Mutating a nanobody against a Spirosomataceae antibiotic biosynthesis monooxygenase

The target is an antibiotic biosynthesis monooxygenase from Spirosomataceae.

Target sequence: MITLIATITAKKDAVEAVKAALLNLVKHTIEEPGNIQYVLHQEIENPNIFRFYEQFKDQAAFEYHGQQPYIKAMASNAHLMEKPTVLTFLDLV

Starting nanobody, numbered sequentially rather than by an antibody scheme: QVQLVESGGGLVQAGGSLRLSCAASGRTFSIKMMGWFRQAPGKEREFVAAILKSLGIRYYADSVKGRFTISRDNAKNTVYLQMNSLKPEDTAVYYCAANEENGWWWWLLGDADYWGQGTQVTVSS

The predicted pose of the binder on its target:
């Protein structure tokens, strides 16, 4: 099982546009056979920062996710981001 | 702080194979993702393949899926690109790239923290 936090940092003037794009990812990702969880959060004190809690069945399911058209289309939103997306992979302790 | 050195390019006939290598040196502990881009004459640099450090998760451009395989040797800080069933359209300068971040969407724009000098791959018909 693959578990991670994805952190997306929007430019301060692009928060609503980024939120809409990320919600579209939720809509499509939850339909993937290998997706277990894909939950979007927005920071309360820094609302330009979004965090996904993500779980996928295995490495192949996560690789499949990253190559979907709606994921590749996120490249067109790079100009709205303050910095690159950060992926933090987690183990259960 | 990180240097990338490619090797393994050359001239090959269509249908042939090549293996590219990229050795990383310097502060390599900060590198979370390595991969390959290519640039053909008169075209923009395009993404080919990438591999994440922590889990070896791999990504490929649609044009190379099933023909190219990216792999890595963590002990040597080296990434390989095995290129099989080569076509004349694969002719390009191949660049190694590395990021201190692992958000691979950013790579689709050709934006990496470190770049190698490039190695020429020429596929003759």
């Amino acid at each position: 099982m693959i578990t991670l936090i994805a952190t997306i940092t929007a430019k301060k003037d692009a928060v609503e546009a980024v939120k809409a794009a990320l919600l579209n990812l939720v809509k499509h990702t939850i339909e993937e056979p290998g997706n277990i969880q894909y939950v979007l959060h927005q920071e309360i004190e820094n609302p330009n920062i979004f965090r996904f809690y993500e779980q996928f069945k295995d490495q192949a399911a996560f690789e499949y996710h990253g190559q979907q058209p709606y994921i590749k289309a996120m490249a067109s939103n790079a100009h709205l981001m303050e910095k690159p997306t950060v992926l933090t992979f987690l183990d259960l302790v | 702080q990180v240097q990338l050195v490619e090797s393994g390019g050359g001239l090959v006939q269509a249908g042939g194979s090549l293996r590219l290598s990229c050795a990383a040196s310097g502060r390599t502990f900060s590198i979370k993702m390595m991969g390959w881009f290519r640039q053909a004459p008169g075209k923009e640099r395009e993404f080919v393949a990438a591999i994440l450090k922590s889990l070896g998760i791999r990504y490929y451009a649609d044009s190379v899926k099933g023909r190219f395989t990216i792999s890595r040797d963590n002990a040597k800080n080296t990434v390989y690109l095995q290129m099989n069933s080569l076509k004349p359209e694969d002719t390009a300068v191949y660049y190694c790239a590395a990021n201190e971040e692992n958000g691979w969407w950013w790579w689709l724009l050709g934006d990496a923290d470190y770049w190698g000098q490039g190695t020429q791959v020429t596929v003759s018909s």

All structures and outcomes here are computed rather than measured, so real binding may differ.

1. The first variant changes binder arginine 58 to glutamine in CDR2, and the calculations indicate that this disfavors complex formation. Arg58 makes a backbone hydrogen bond and a salt bridge with Glu63, on a target helix. Gln58 keeps only the backbone bond. Elsewhere, binder Trp104 gains contact with target Phe62, while binder Gly56 loses its hydrogen bond to target Gln59. Removing a positive charge beside an acidic residue may explain the drop. The starting design stays.

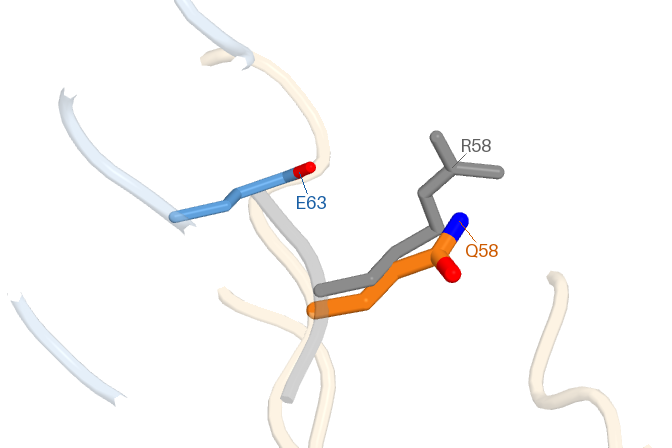
Arginine 58 to glutamine beside target Glu63, with the old side chain in gray, the new one in orange and target residues in blue. In every panel, a dashed line is a polar contact in that particular model; only those that persist from model to model count as bonds in the text.

2. Bearing glycine 56 to proline and isoleucine 57 to threonine in CDR2, the binder is predicted to bind less strongly. Pro56 keeps the backbone bond to target Gln59 and also rests against it. Ile57 lies against target Gln59, Phe62, Glu63 and Phe89, whereas Thr57 reaches only Phe62 and Glu63. The salt bridges from binder Arg58 to target Glu63 and binder Asp62 to target Lys72 disappear, though contacts form with target Ile2 and Leu87. A smaller, polar residue may suit this aromatic patch poorly, but the mutations cannot be judged separately. Neither is kept.

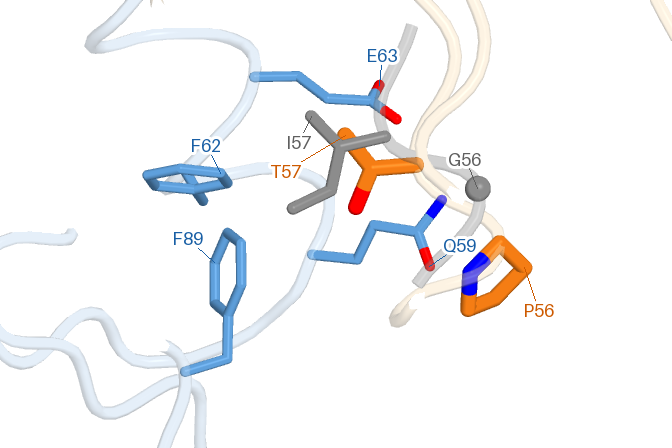
Glycine 56 to proline and isoleucine 57 to threonine, with target Gln59, Phe62, Glu63 and Phe89.

3. Isoleucine 57 to tyrosine and tyrosine 59 to histidine, when placed in the starting design, shift predicted binding unfavorably. Beforehand, Ile57 covers the patch around target Phe62 and Phe89, and Tyr59 rests on target Gly66. The variant cannot be placed reliably on the target, so its contacts offer no explanation. Tyrosine may be too bulky at 57, but the histidine could equally be responsible. Both are dropped.

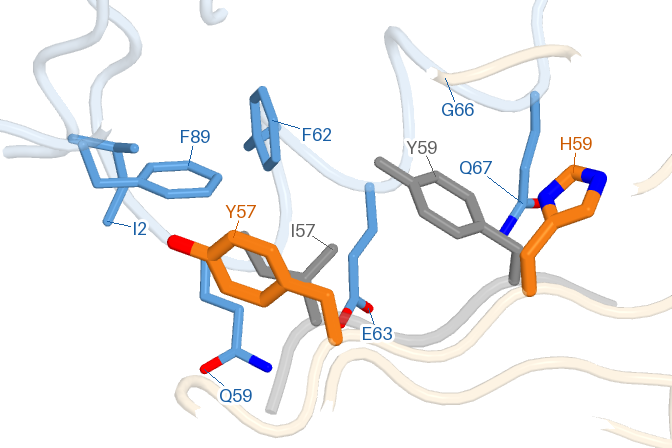
Isoleucine 57 to tyrosine and tyrosine 59 to histidine, with target residues including Phe62, Glu63, Gly66 and Phe89.

4. If you mutate leucine 55 to glycine in CDR2 and tryptophan 106 to phenylalanine in CDR3, predicted binding goes down sharply. In the starting design, Leu55 touches target Phe89, and Trp106 spreads across target Ala78, Met81, Lys83 and Pro84. No dependable binding arrangement emerges for the variant. Trimming nonpolar surface from both loops at once is a plausible cause, and the pair is discarded.

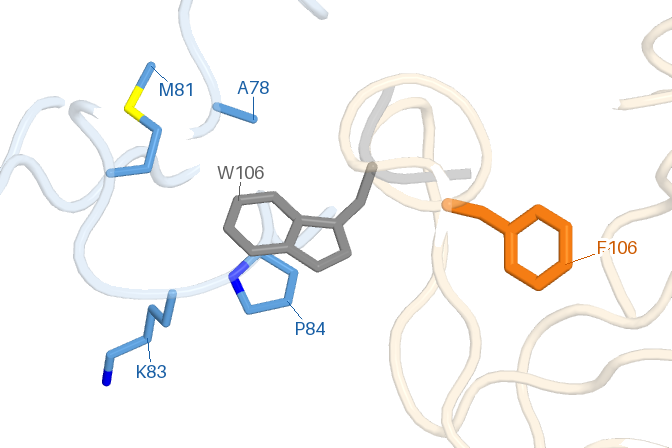
Tryptophan 106 to phenylalanine, with the variant laid onto the earlier design's pose beside target Ala78, Met81, Lys83 and Pro84.

5. Versus the starting design, a variant with glycine 56 to alanine and isoleucine 57 to glutamate is predicted to bind far worse. Gly56 originally bonds through its backbone to target Gln59, next to the patch that Ile57 covers. The new contacts are too uncertain to read. In the old arrangement, glutamate would put a negative charge beside target Glu63 and the rings of Phe62 and Phe89, which seems costly, although alanine might also strain the loop. Neither mutation is carried forward.

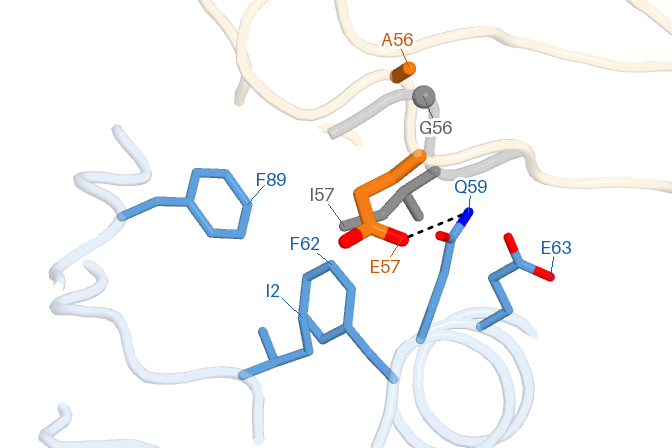
Glycine 56 to alanine and isoleucine 57 to glutamate, with target Ile2, Gln59, Phe62, Glu63 and Phe89.

6. For predicted binding, glutamate 101 to leucine in CDR3 is harmful. Both side chains lean on Pro84 in a target loop, so the contacts do not explain the loss. A more hydrophobic interface residue is not automatically an improvement, and Glu101 stays.

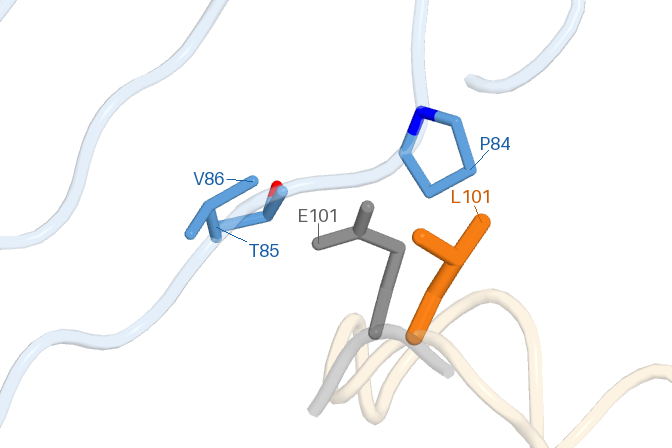
Glutamate 101 to leucine, with target Pro84, Thr85 and Val86.

7. The calculations indicate that arginine 58 to lysine in CDR2, together with tryptophan 107 to glutamate in CDR3, favors complex formation. Lys58 keeps its positive charge and the backbone bond to target Glu63, but not the salt bridge. Trp107 has no consistent contact, whereas Glu107 sits against target Pro84 and Thr85 and hydrogen bonds to both the backbone and side chain of Thr85. The binder also shifts: its Asn102 now pairs backbone to backbone with target Leu87 and touches Phe89, and its Trp104 reaches target Phe62. Binder Tyr59 and Glu101 leave target Gly66 and Pro84, respectively. Glutamate's ability to accept hydrogen bonds is an attractive explanation, though neither mutation is tested alone. This becomes the best design so far.

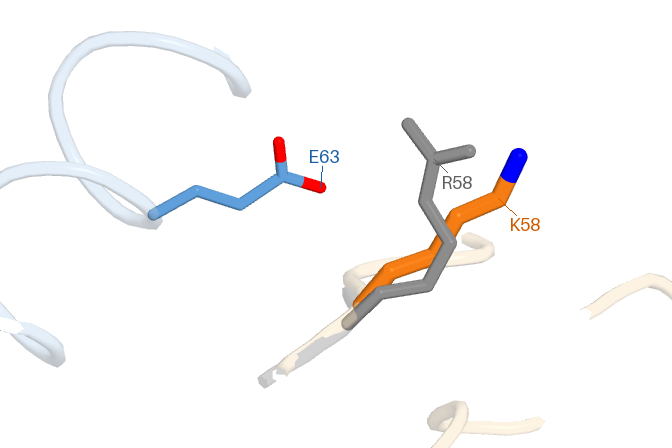
Arginine 58 to lysine, with target Glu63.

8. Bearing leucine 52 to arginine in CDR2 and asparagine 102 to threonine in CDR3, the binder is expected to bind less strongly than the best design so far. Arg52 touches target Phe89 as leucine does. Thr102 keeps the backbone pairing with target Leu87 and adds a hydrogen bond to that backbone, but loses asparagine's packing against Leu87 and Phe89. Elsewhere, hydrogen bonds form to target Gly66 and Gln67, and binder Trp104 leaves target Ile71. Poorer packing or the new charge beside Phe89 may outweigh the added bonds. Both mutations are dropped.

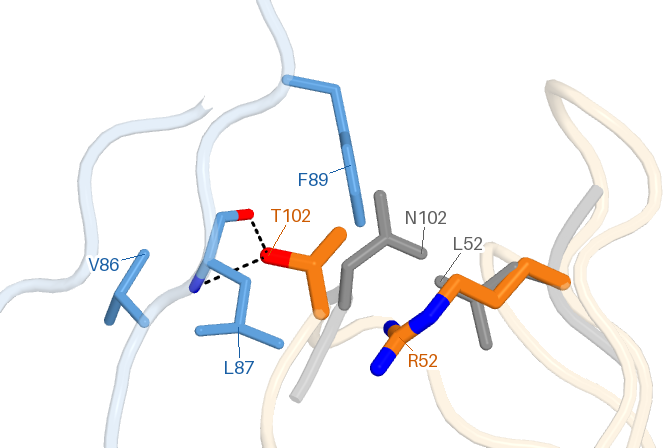
Leucine 52 to arginine and asparagine 102 to threonine, with target Val86, Leu87 and Phe89.

9. Asparagine 102 to serine, when placed in the best design so far, shifts computed binding unfavorably. Ser102 retains the backbone pairing and the contact with target Leu87, but no longer reaches Phe89. This single mutation suggests that asparagine's extra reach along the target strand is useful, and Asn102 stays.

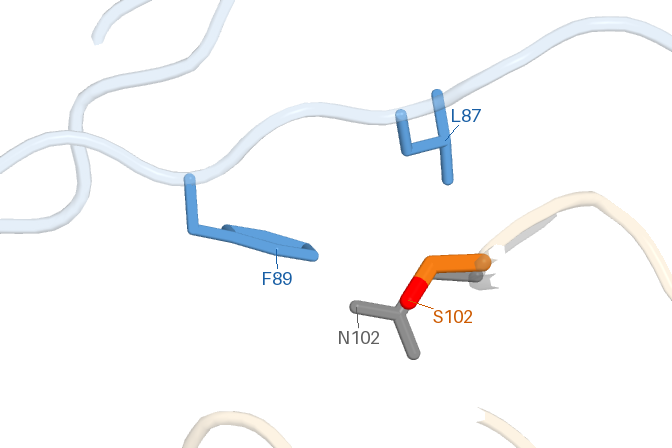
Asparagine 102 to serine, with target Leu87 and Phe89.

10. If you mutate leucine 55 to glycine on its own, predicted binding goes down. Leu55 rests against target Phe89, while Gly55 only grazes target Gln59. Glycine has no side chain to cover an aromatic ring and also makes a loop more flexible, and either effect could contribute. Leu55 is retained.

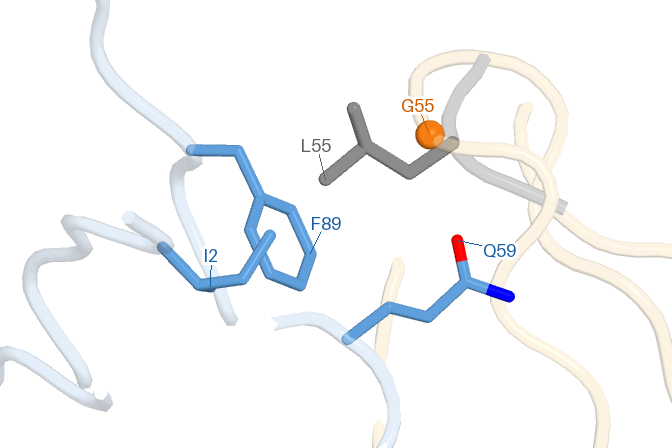
Leucine 55 to glycine, with target Ile2, Gln59 and Phe89.

11. Versus the best design so far, the variant with glycine 103 to threonine in CDR3 is predicted to bind better. At this stage Gly103 only brushes target Thr85 and Leu87. Thr103 makes a hydrogen bond to the backbone of Thr85, although binder Trp104 loses contact with target Ile71. The bond, perhaps helped by a stiffer loop, may secure CDR3 where the target's loop runs into its strand. Thr103 is carried forward.

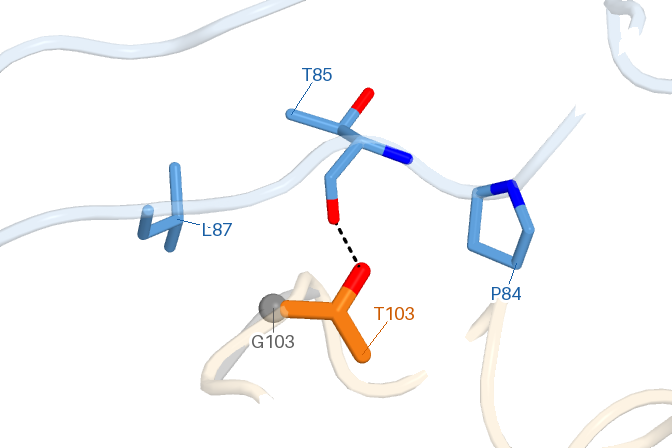
Glycine 103 to threonine, with target Pro84, Thr85 and Leu87.

12. For predicted binding, tryptophan 104 to tyrosine in CDR3 is largely inconsequential. Trp104 spans target Phe62, His65 and Gly66 on the helix, as well as Thr85 and Leu87. Tyr104 keeps Thr85 and Leu87 and trades the others for Ile71. The site appears to accommodate either large aromatic side chain. With no clear gain, Trp104 stays.

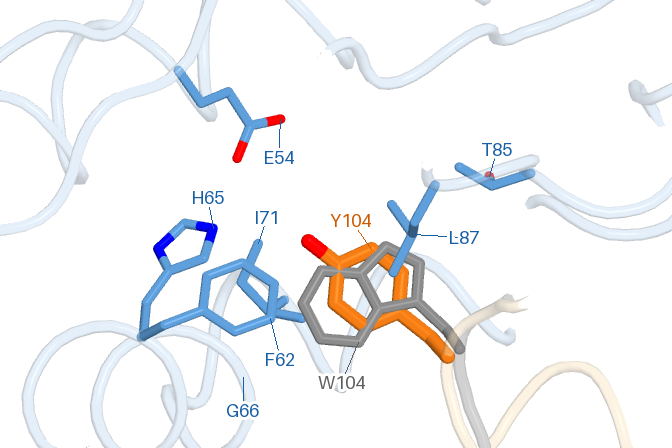
Tryptophan 104 to tyrosine, with target residues including Phe62, His65, Gly66, Ile71, Thr85 and Leu87.

13. The calculations indicate that leucine 55 to isoleucine is about neutral toward complex formation. Both residues lie against target Phe89. Set beside the glycine result, this suggests that nonpolar bulk matters more here than where the side chain branches. The binder keeps Leu55.

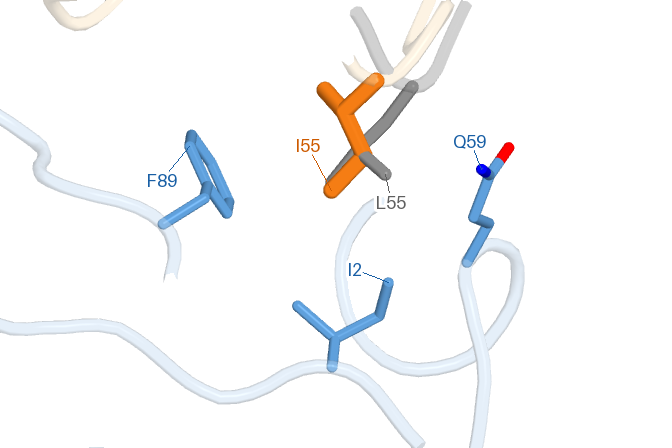
Leucine 55 to isoleucine, with target Ile2, Gln59 and Phe89.

14. Bearing asparagine 102 to glycine, the binder is predicted to bind less strongly. The backbone pairing with target Leu87 survives, but the packing against Leu87 and Phe89 is gone. The threonine, serine and glycine variants all keep that backbone bond, lose the Phe89 contact and fare worse, which points to a contribution from the asparagine side chain itself. Asn102 is kept.

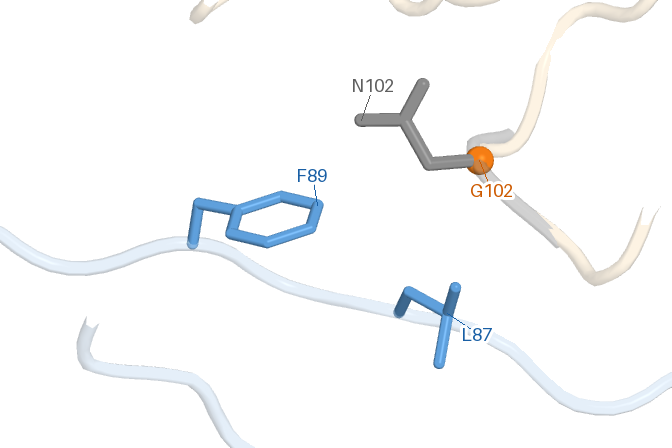
Asparagine 102 to glycine, with target Leu87 and Phe89.

15. Serine 54 to valine in CDR2, when placed in the best design so far, shifts predicted binding favorably. Ser54 has no stable contact, whereas Val54 settles against target Phe89, and binder Leu55 gives up its contact with that ring. Binder Tyr59 also regains target Gly66, and binder Trp105 hydrogen bonds to the Gly66 backbone. A nonpolar side chain probably suits the phenyl ring better than a hydroxyl does, though the adjustments along the helix may also help. Val54 is carried forward.

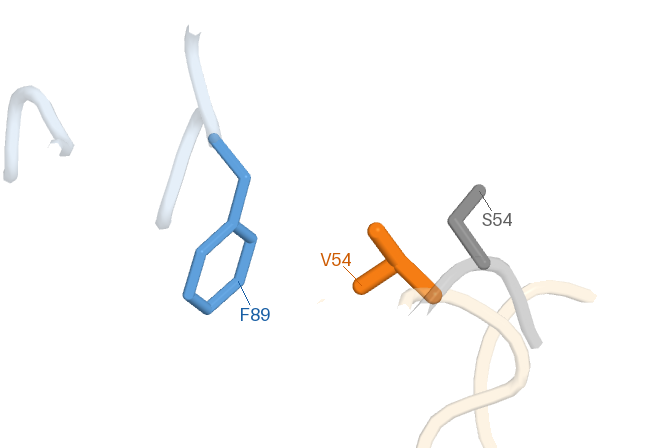
Serine 54 to valine, with target Phe89.

16. If you mutate leucine 52 to methionine in CDR2 and aspartate 111 to serine in CDR3, predicted binding goes up. Position 52 touches target Phe89 before and after, and position 111 likewise stays on target Pro84, so the contacts leave the gain unexplained. Flexible methionine might fit the ring more closely, or a neutral serine might be easier to bury beside proline. Both are carried forward, with their separate effects unknown.

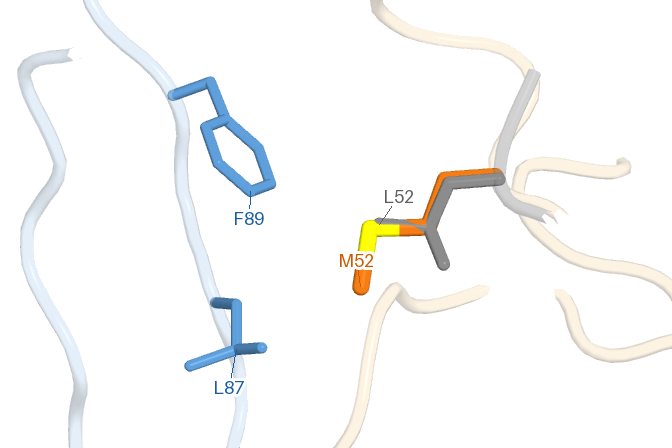
Leucine 52 to methionine, with target Leu87 and Phe89.

17. Versus the best design so far, which now includes Met52 and Val54, the variant with leucine 55 to isoleucine is predicted to bind about equally well. Here Leu55 makes a backbone hydrogen bond to target Gln59, while Ile55 instead contacts target Ile2 and Phe89. Binder Val54 loses Phe89, and binder Tyr59 loses target Gln67. Positions 54 and 55 seem to take turns at the same ring, so the gains and losses may cancel. Leu55 stays.

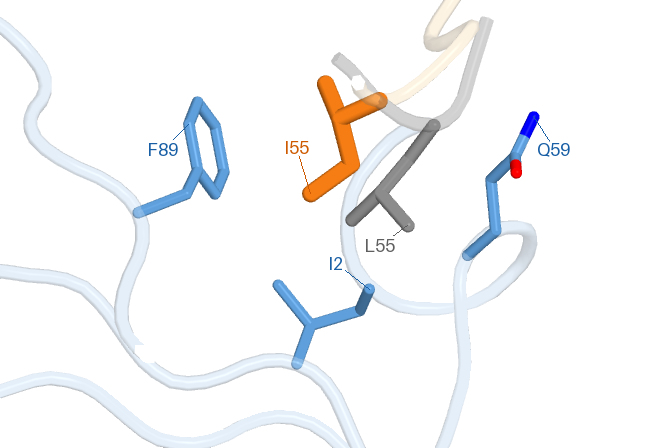
Leucine 55 to isoleucine, beside target Ile2, Gln59 and Phe89.

The best design overall is variant 16. It carries leucine 52 to methionine, serine 54 to valine, arginine 58 to lysine, glycine 103 to threonine, tryptophan 107 to glutamate and aspartate 111 to serine. It is predicted to bind far better than the starting design, and its interface is modelled with confidence.

Final sequence: QVQLVESGGGLVQAGGSLRLSCAASGRTFSIKMMGWFRQAPGKEREFVAAIMKVLGIKYYADSVKGRFTISRDNAKNTVYLQMNSLKPEDTAVYYCAANEENTWWWELLGSADYWGQGTQVTVSS

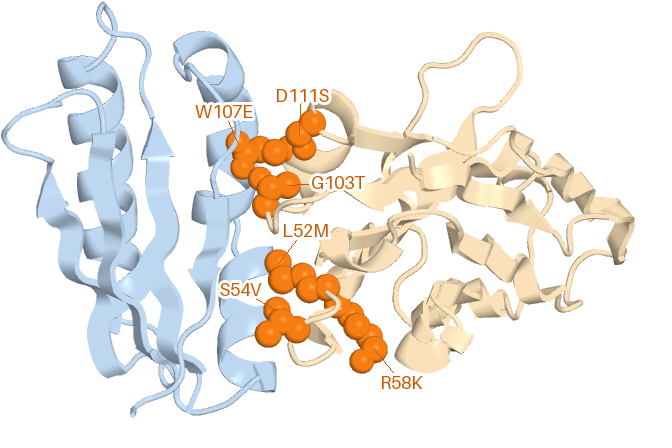
The whole final complex, with the target in pale blue, the binder in pale orange and the side chains that differ from the start as orange spheres.

Against this target, the predictions favor nonpolar CDR2 side chains around Phe89. Binder Met52, Val54 and Ile57 all touch that ring, and Ile57 extends to target Gln59 and Phe62. Leucine and isoleucine serve about equally at binder position 55. Along the target's helical surface, the backbones of binder residues 55 and 56 bond to Gln59, and that of 58 bonds to Glu63. A positive side chain may be preferable at 58, although the best design has no salt bridge there. In the framework, binder Asp62 pairs with target Lys72, and binder Lys65 bonds to target Gln67.

In CDR3, the predictions favor hydrogen bonding combined with close packing along target residues 84 to 89. Binder Asn102 pairs with the Leu87 backbone while reaching Phe89, and binder Thr103 and Glu107 bond to Thr85. A large aromatic residue, tryptophan or tyrosine, suits position 104. Binder Trp105 and Trp106 cover target Lys72, Met74 and Ala75, though neither is mutated alone. Support for Met52, Lys58, Glu107 and Ser111 also comes only from paired mutations.

The predictions disfavor glycine at binder position 55, glutamine at 58, leucine at 101 and shorter side chains at 102. Every variant that replaces Ile57 also fares worse, as do those with Arg52 or Phe106, although each carries a second mutation. Extra hydrogen bonds are no guarantee of better predicted binding, particularly when packing against target Phe89 is lost in exchange.